The starting design is a 91-residue minibinder that lays two helices against an ACT domain-containing protein from a Chloroflexota bacterium, covering several of the target's strands and reaching both ends of its chain.

Target sequence: MIPMGEVKTRAYYRVRVDDRTGVLAALGQVFAEAGVSISSLIQKDAWVDEQTAELVVTTHPAPDASLQKARDRIAQLPPVHAVSSFLRVF

Starting design: SREAQLEAYMLYLLGEMVQGLRPPAERGDADHVRDLLRVMHESYRRAPRVLRAAVGSIRAIAGEATDPAVKRILLTHAERFRRQAEALERQ

On binder helix 1, Y9, M10 and L13 gather around target F90, E16 pairs with target R88, and M17 rests on target L87. On helix 2, D31 and D35 form salt bridges with target R14 and K44, H32 hydrogen-bonds to target S85, L36 and V39 cover target Y12, and S43 hydrogen-bonds to the backbone of target F90.

All structures and effects described here are computed predictions, and binding has not been measured. Each design is made by mutating the parent, the best binder up to that point.

The first design carries Y9I, replacing a tyrosine that lies against target M4, V7 and F90. It is predicted to be a far worse binder, and the parent is kept. The variant cannot be placed reliably on the target, so its contacts are unknown. A short, branched isoleucine probably cannot span the hydrophobic surface that the ring covers.

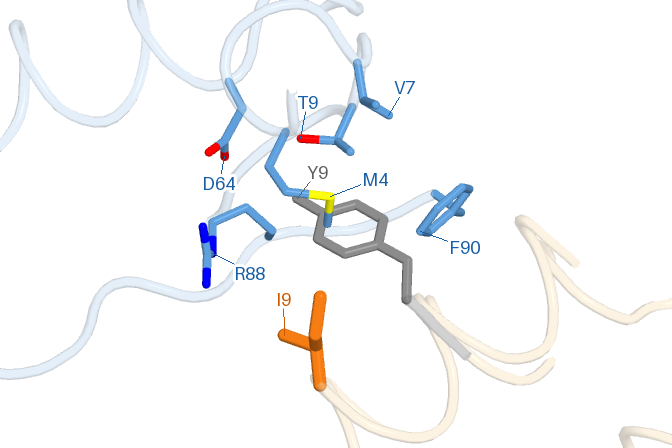
Y9I overlaid on the parent's pose, with the old side chain in gray, the new one in orange, and target M4, V7, T9, D64, R88 and F90 in blue. Throughout, dashed lines are the polar contacts of just the one model drawn; some don't hold up in repeat predictions, and the text doesn't count them.

V39T changes a helix 2 valine that contacts target Y12 and V89. The predicted effect on binding is strongly negative, and no dependable bound arrangement emerges. Threonine has nearly the shape of valine, so the likely cost is a hydroxyl in place of a methyl group on a nonpolar patch.

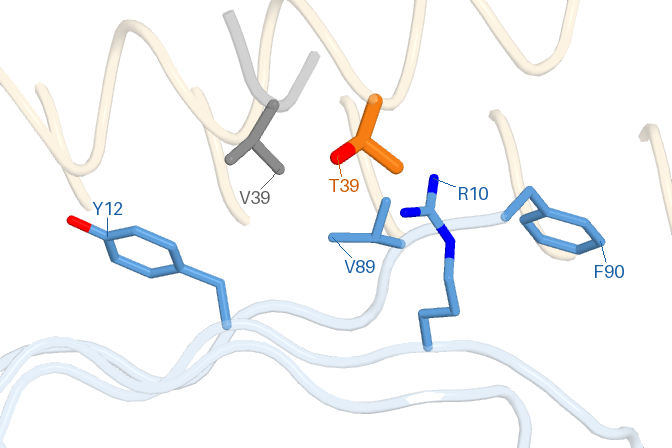
V39T overlaid on the parent's pose, beside target R10, Y12, V89 and F90.

Q5A/Y9R shortens a helix 1 glutamine that grazes target M1 and I2, and puts a charge where the tyrosine meets target M4, V7 and F90. After these mutations, the binder is expected to show a large loss in affinity relative to the parent. Its position on the target is uncertain. Arginine seems poorly suited to this hydrophobic site, although the two effects cannot be separated.

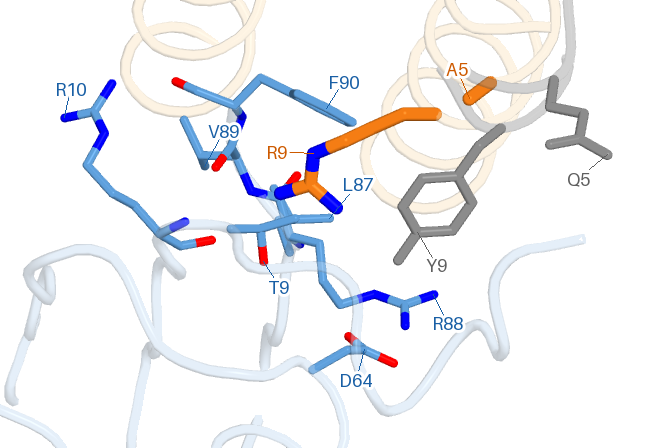
Q5A/Y9R superimposed on the parent's pose, with target residues including D64, R88 and F90.

Q5N/S43D alters the same glutamine along with the serine that bonds to the backbone of target F90. The model estimates that the pair greatly diminishes binding, and it settles on no clear complex. A charged aspartate cannot donate a hydrogen bond as serine can, which may contribute.

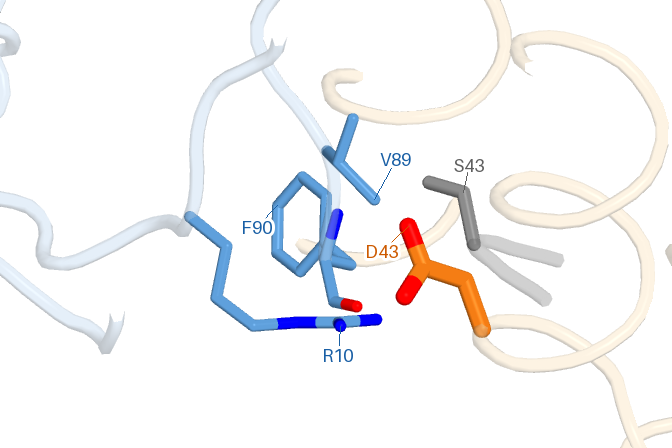
S43D superimposed on the parent's pose, near target R10, V89 and F90.

Q5H/Y9W places histidine beside the start of the target chain and enlarges the ring that contacts target M4, V7 and F90. This is probably a far worse binder, according to the prediction, which leaves its placement unresolved. Aromatic character alone may be insufficient at binder position 9, though Q5H could share the blame.

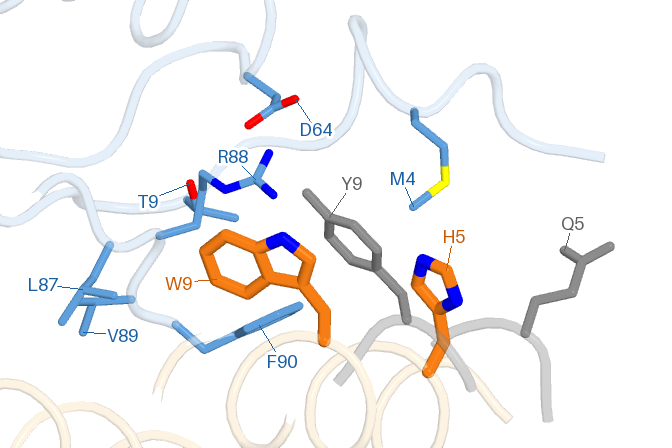
Q5H/Y9W laid onto the parent's pose, with target residues including M4, D64, R88 and F90.

E16M replaces the helix 1 glutamate that forms a salt bridge with target R88. The computed effect on binding is strongly negative. No trustworthy structure of the complex results, but a neutral methionine cannot keep the charge pair, which suggests that the salt bridge helps anchor this helix.

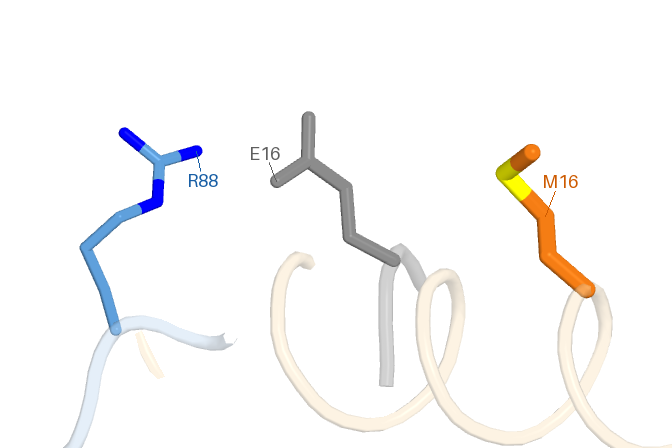
E16M laid onto the parent's pose, opposite target R88.

Y9I/M10N combines the earlier isoleucine with a polar replacement for M10, changing two residues that lean on target F90. The binder is expected to lose affinity relative to the parent, which is still the starting design. Both mutations plausibly strip hydrophobic cover from target F90. Without a reliable bound structure, it is unclear why the loss is milder than for Y9I alone.

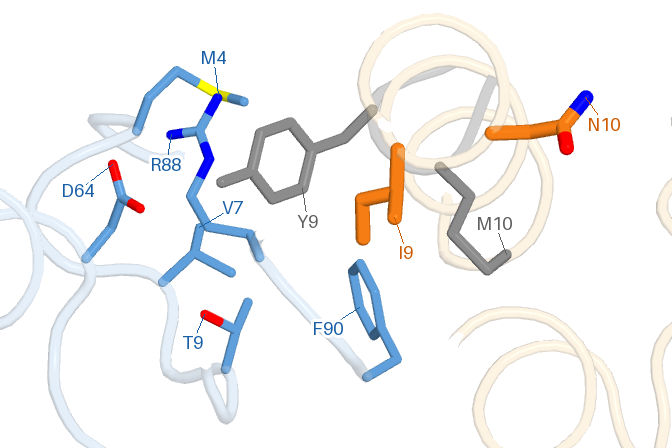
Y9I/M10N overlaid on the parent's pose, with target residues including M4, V7 and F90.

G20F/H32M adds a ring at a helix 1 glycine that has no lasting target contact, and replaces the histidine that touches target R14 and bonds to target S85. The model estimates that this greatly boosts binding, and the design becomes the parent. Binder F20 now lies against target Y12, S85 and L87. Binder M32 stays on target R14 without the hydrogen bond, and binder L36 leaves target L87. The phenylalanine probably fills unused space over the strands, and removing glycine may steady the helix, but neither mutation is tested alone.

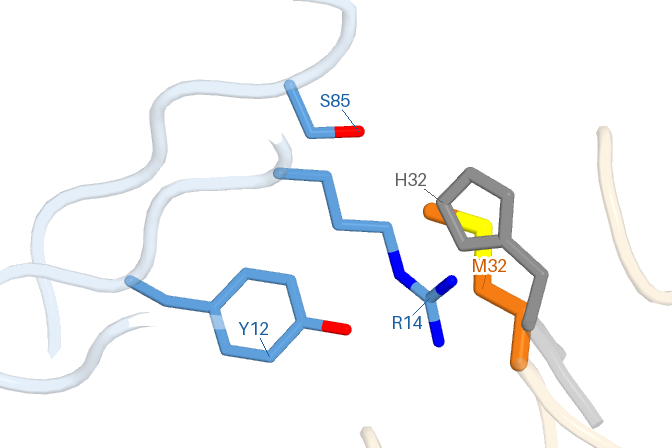
H32M with target Y12, R14 and S85.

M17S/M32H shrinks a methionine that now contacts target L87 and V89, and restores histidine beside target R14. The result is predicted to be a better binder and is carried forward. Binder S17 only brushes target L87, while H32 touches target R14 and S84 and regains its hydrogen bond to target S85. The whole binder shifts: Q5 bonds to the backbone of target I2 and Y9 to target D64, while some packing against target V7, K44 and V89 is lost. The gain may reflect the restored bond, a closer fit allowed by the small serine, or both.

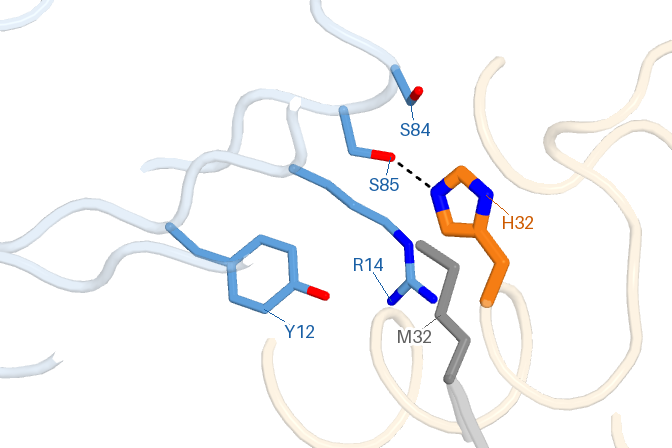
M32H with target Y12, R14, S84 and S85.

F20Y/S43T adds a hydroxyl to the ring lying along target S84 to L87, and a methyl to the serine that touches target V89 and bonds to the backbone of target R88 and F90. The modelled effect on binding is negative. Binder T43 keeps the serine's contacts, but Y20 no longer reaches target F86, and binder Q5 loses its bond to target I2. The hydroxyl may unsettle the ring's fit, although a cost from threonine cannot be excluded.

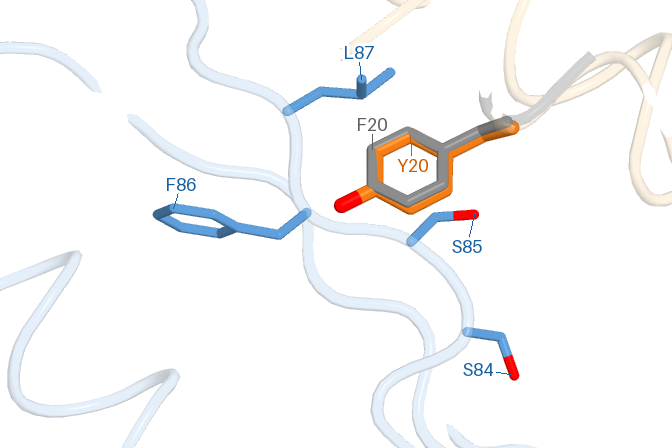
F20Y with target S84, S85, F86 and L87.

Q5M/R27D replaces the glutamine that touches target M1 and bonds to the backbone of target I2, and reverses a helix 1 charge with no persistent target partner. After these mutations, a large loss in affinity is expected. Binder M5 rests on target I2 without the hydrogen bond, and D27 stays clear of the target. A few contacts form elsewhere, but binder D35 loses its bond to target Y12, and binder E42 loses a salt bridge with target R10 and contact with target V89. These missing polar interactions may underlie the decline.

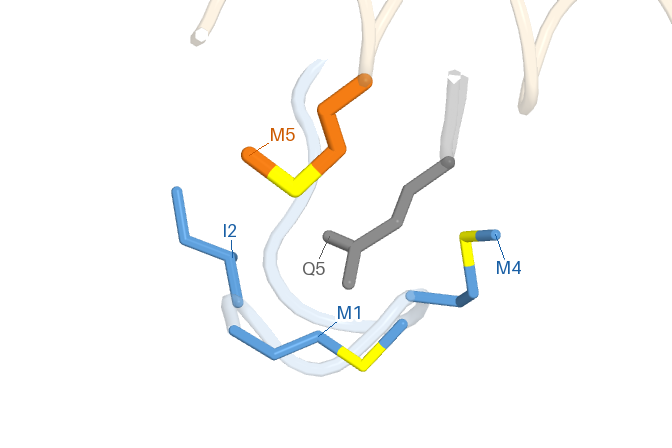
Q5M with target M1, I2 and M4.

Y9F/L36Q removes the hydroxyl that bonds to target D64 and puts a polar residue in place of the leucine on target Y12, S85 and L87. The model estimates that the pair diminishes binding. Binder F9 contacts target M4, V7 and F90. Binder Q36 bonds to target S85 and keeps target L87 but leaves target Y12, which also loses its bond with binder D35. The new hydrogen bond apparently does not repay what the two mutations give up.

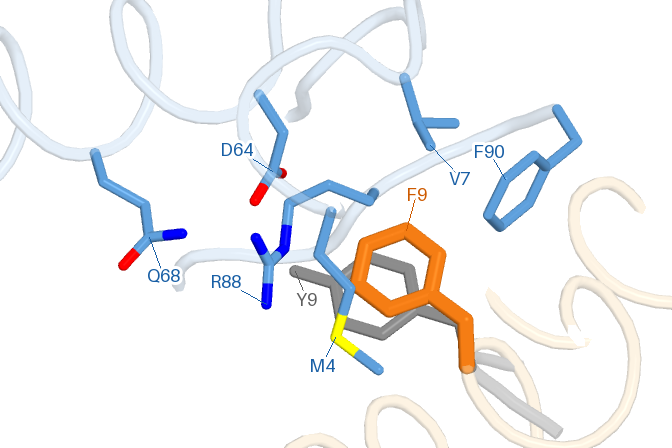
Y9F with target M4, V7, D64, Q68, R88 and F90.

Q5R/S43R introduces arginine at two positions that bond to the target backbone, the first at I2 and the second at R88 and F90. The design is predicted to be a far worse binder. Both arginines touch the target, but of those bonds only the one to target R88 survives. Binder D29 also ends up near the like-charged target E54. Long, charged side chains probably fit these backbone sites less well than the original neutral ones.

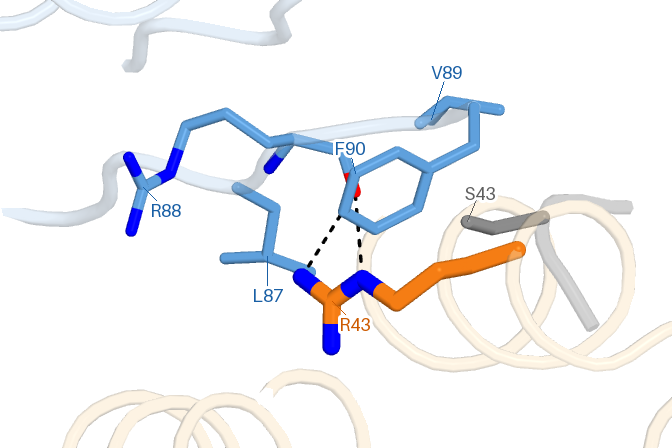
S43R with target L87, R88, V89 and F90.

L13F enlarges a helix 1 leucine that sits against target R88 and F90. The predicted effect on binding is positive, and this design becomes the parent. Binder F13 retains both contacts and also reaches target M4. One helical turn away, binder Y9 leaves target D64, bonds to the backbone of target I2 and M4, and regains target V7. The larger ring probably fills the hydrophobic site between the target's two ends more completely.

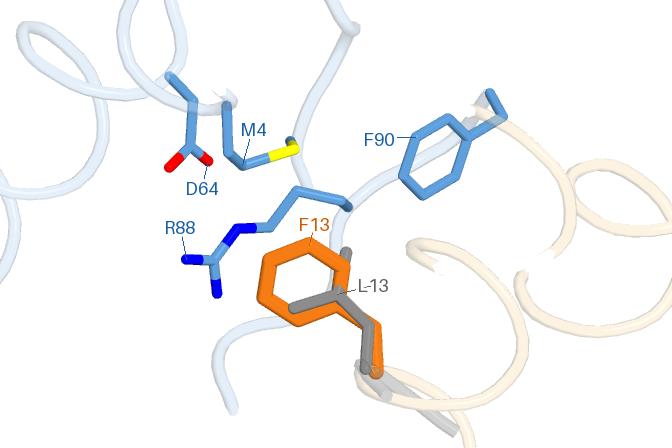
L13F with target M4, D64, R88 and F90.

F13Y adds a hydroxyl to that ring, which contacts target M4, R88 and F90. After this mutation, the binder is expected to show a loss in affinity, so phenylalanine stays. Binder Y13 keeps these contacts and gains a hydrogen bond to target D64, but binder Y9 loses its bond to the backbone of target M4, and binder S17 leaves target L87. The added bond may not offset these losses and the cost of removing the hydroxyl from water.

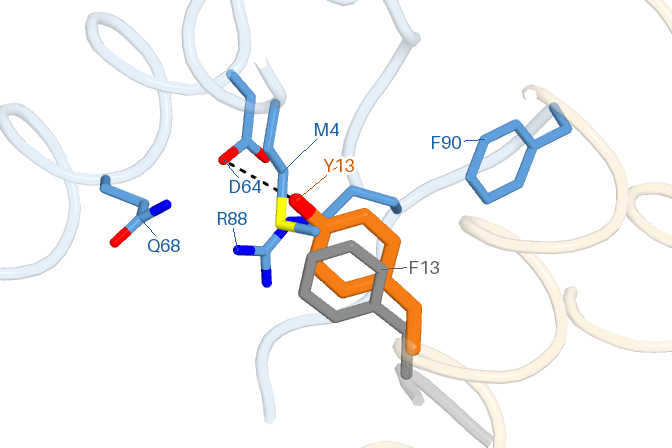
F13Y with target M4, D64, Q68, R88 and F90.

L6I/V39F reshapes a helix 1 leucine on target F90 and enlarges the valine that now covers target Y12 and L87. The model estimates that this sharply diminishes binding. Binder I6 keeps its contact, and F39 extends to target A11, T58 and V89. However, binder H32 leaves target S84, and binder S43 loses its bond to the backbone of target R88. Despite touching more of the target, the ring may wedge helix 2 out of position, though L6I could also contribute.

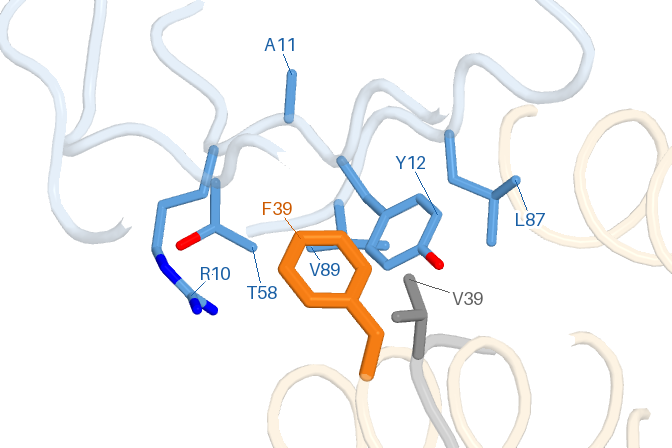
V39F with target R10, A11, Y12, T58, L87 and V89.

The best design overall is L13F/M17S/G20F, with binder position 32 back at its original histidine. It is predicted to bind far better than the starting design, and its interface is modelled with confidence.

Final design: SREAQLEAYMLYFLGESVQFLRPPAERGDADHVRDLLRVMHESYRRAPRVLRAAVGSIRAIAGEATDPAVKRILLTHAERFRRQAEALERQ

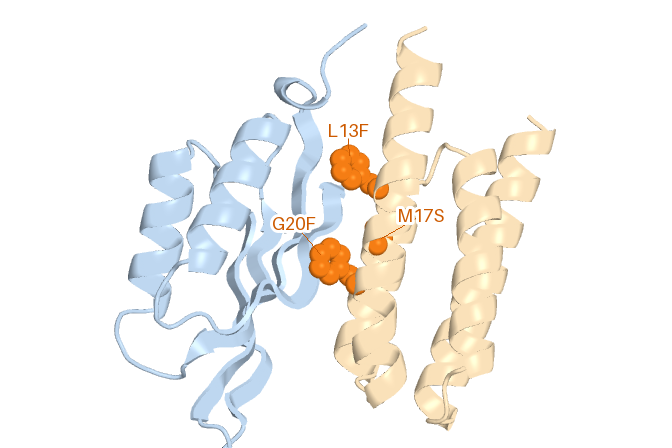
The final complex, with the target in pale blue, the binder in pale orange, and the side chains changed by L13F/M17S/G20F as orange spheres.

Against this target, the predictions favor aromatic residues at two sites along binder helix 1. Tyrosine at position 9 and phenylalanine at 13 cover target M4 and F90, supported by binder L6 and M10, with the tyrosine also bonding to the target backbone. Phenylalanine at 20 lies along target S84 to L87 and fares best alongside serine at 17 and histidine at 32. Glutamate is favored at 16, opposite target R88. On helix 2, the preferred designs keep modestly sized nonpolar residues at 36 and 39, over target Y12 and L87. They also keep binder Q5 and S43 as backbone partners, although these two and L36 are changed only in pairs. Binder D31 and D35 complement target R14 and K44, but their importance is untested.

The predictions disfavor isoleucine at binder position 9, an added hydroxyl at 13, methionine in place of the acid at 16, and threonine at 39. Less certainly, since the evidence comes from paired mutations, they also disfavor the other replacements tried at 9, tyrosine at 20, a polar residue at 36, a bulky ring at 39 and charged residues at 43.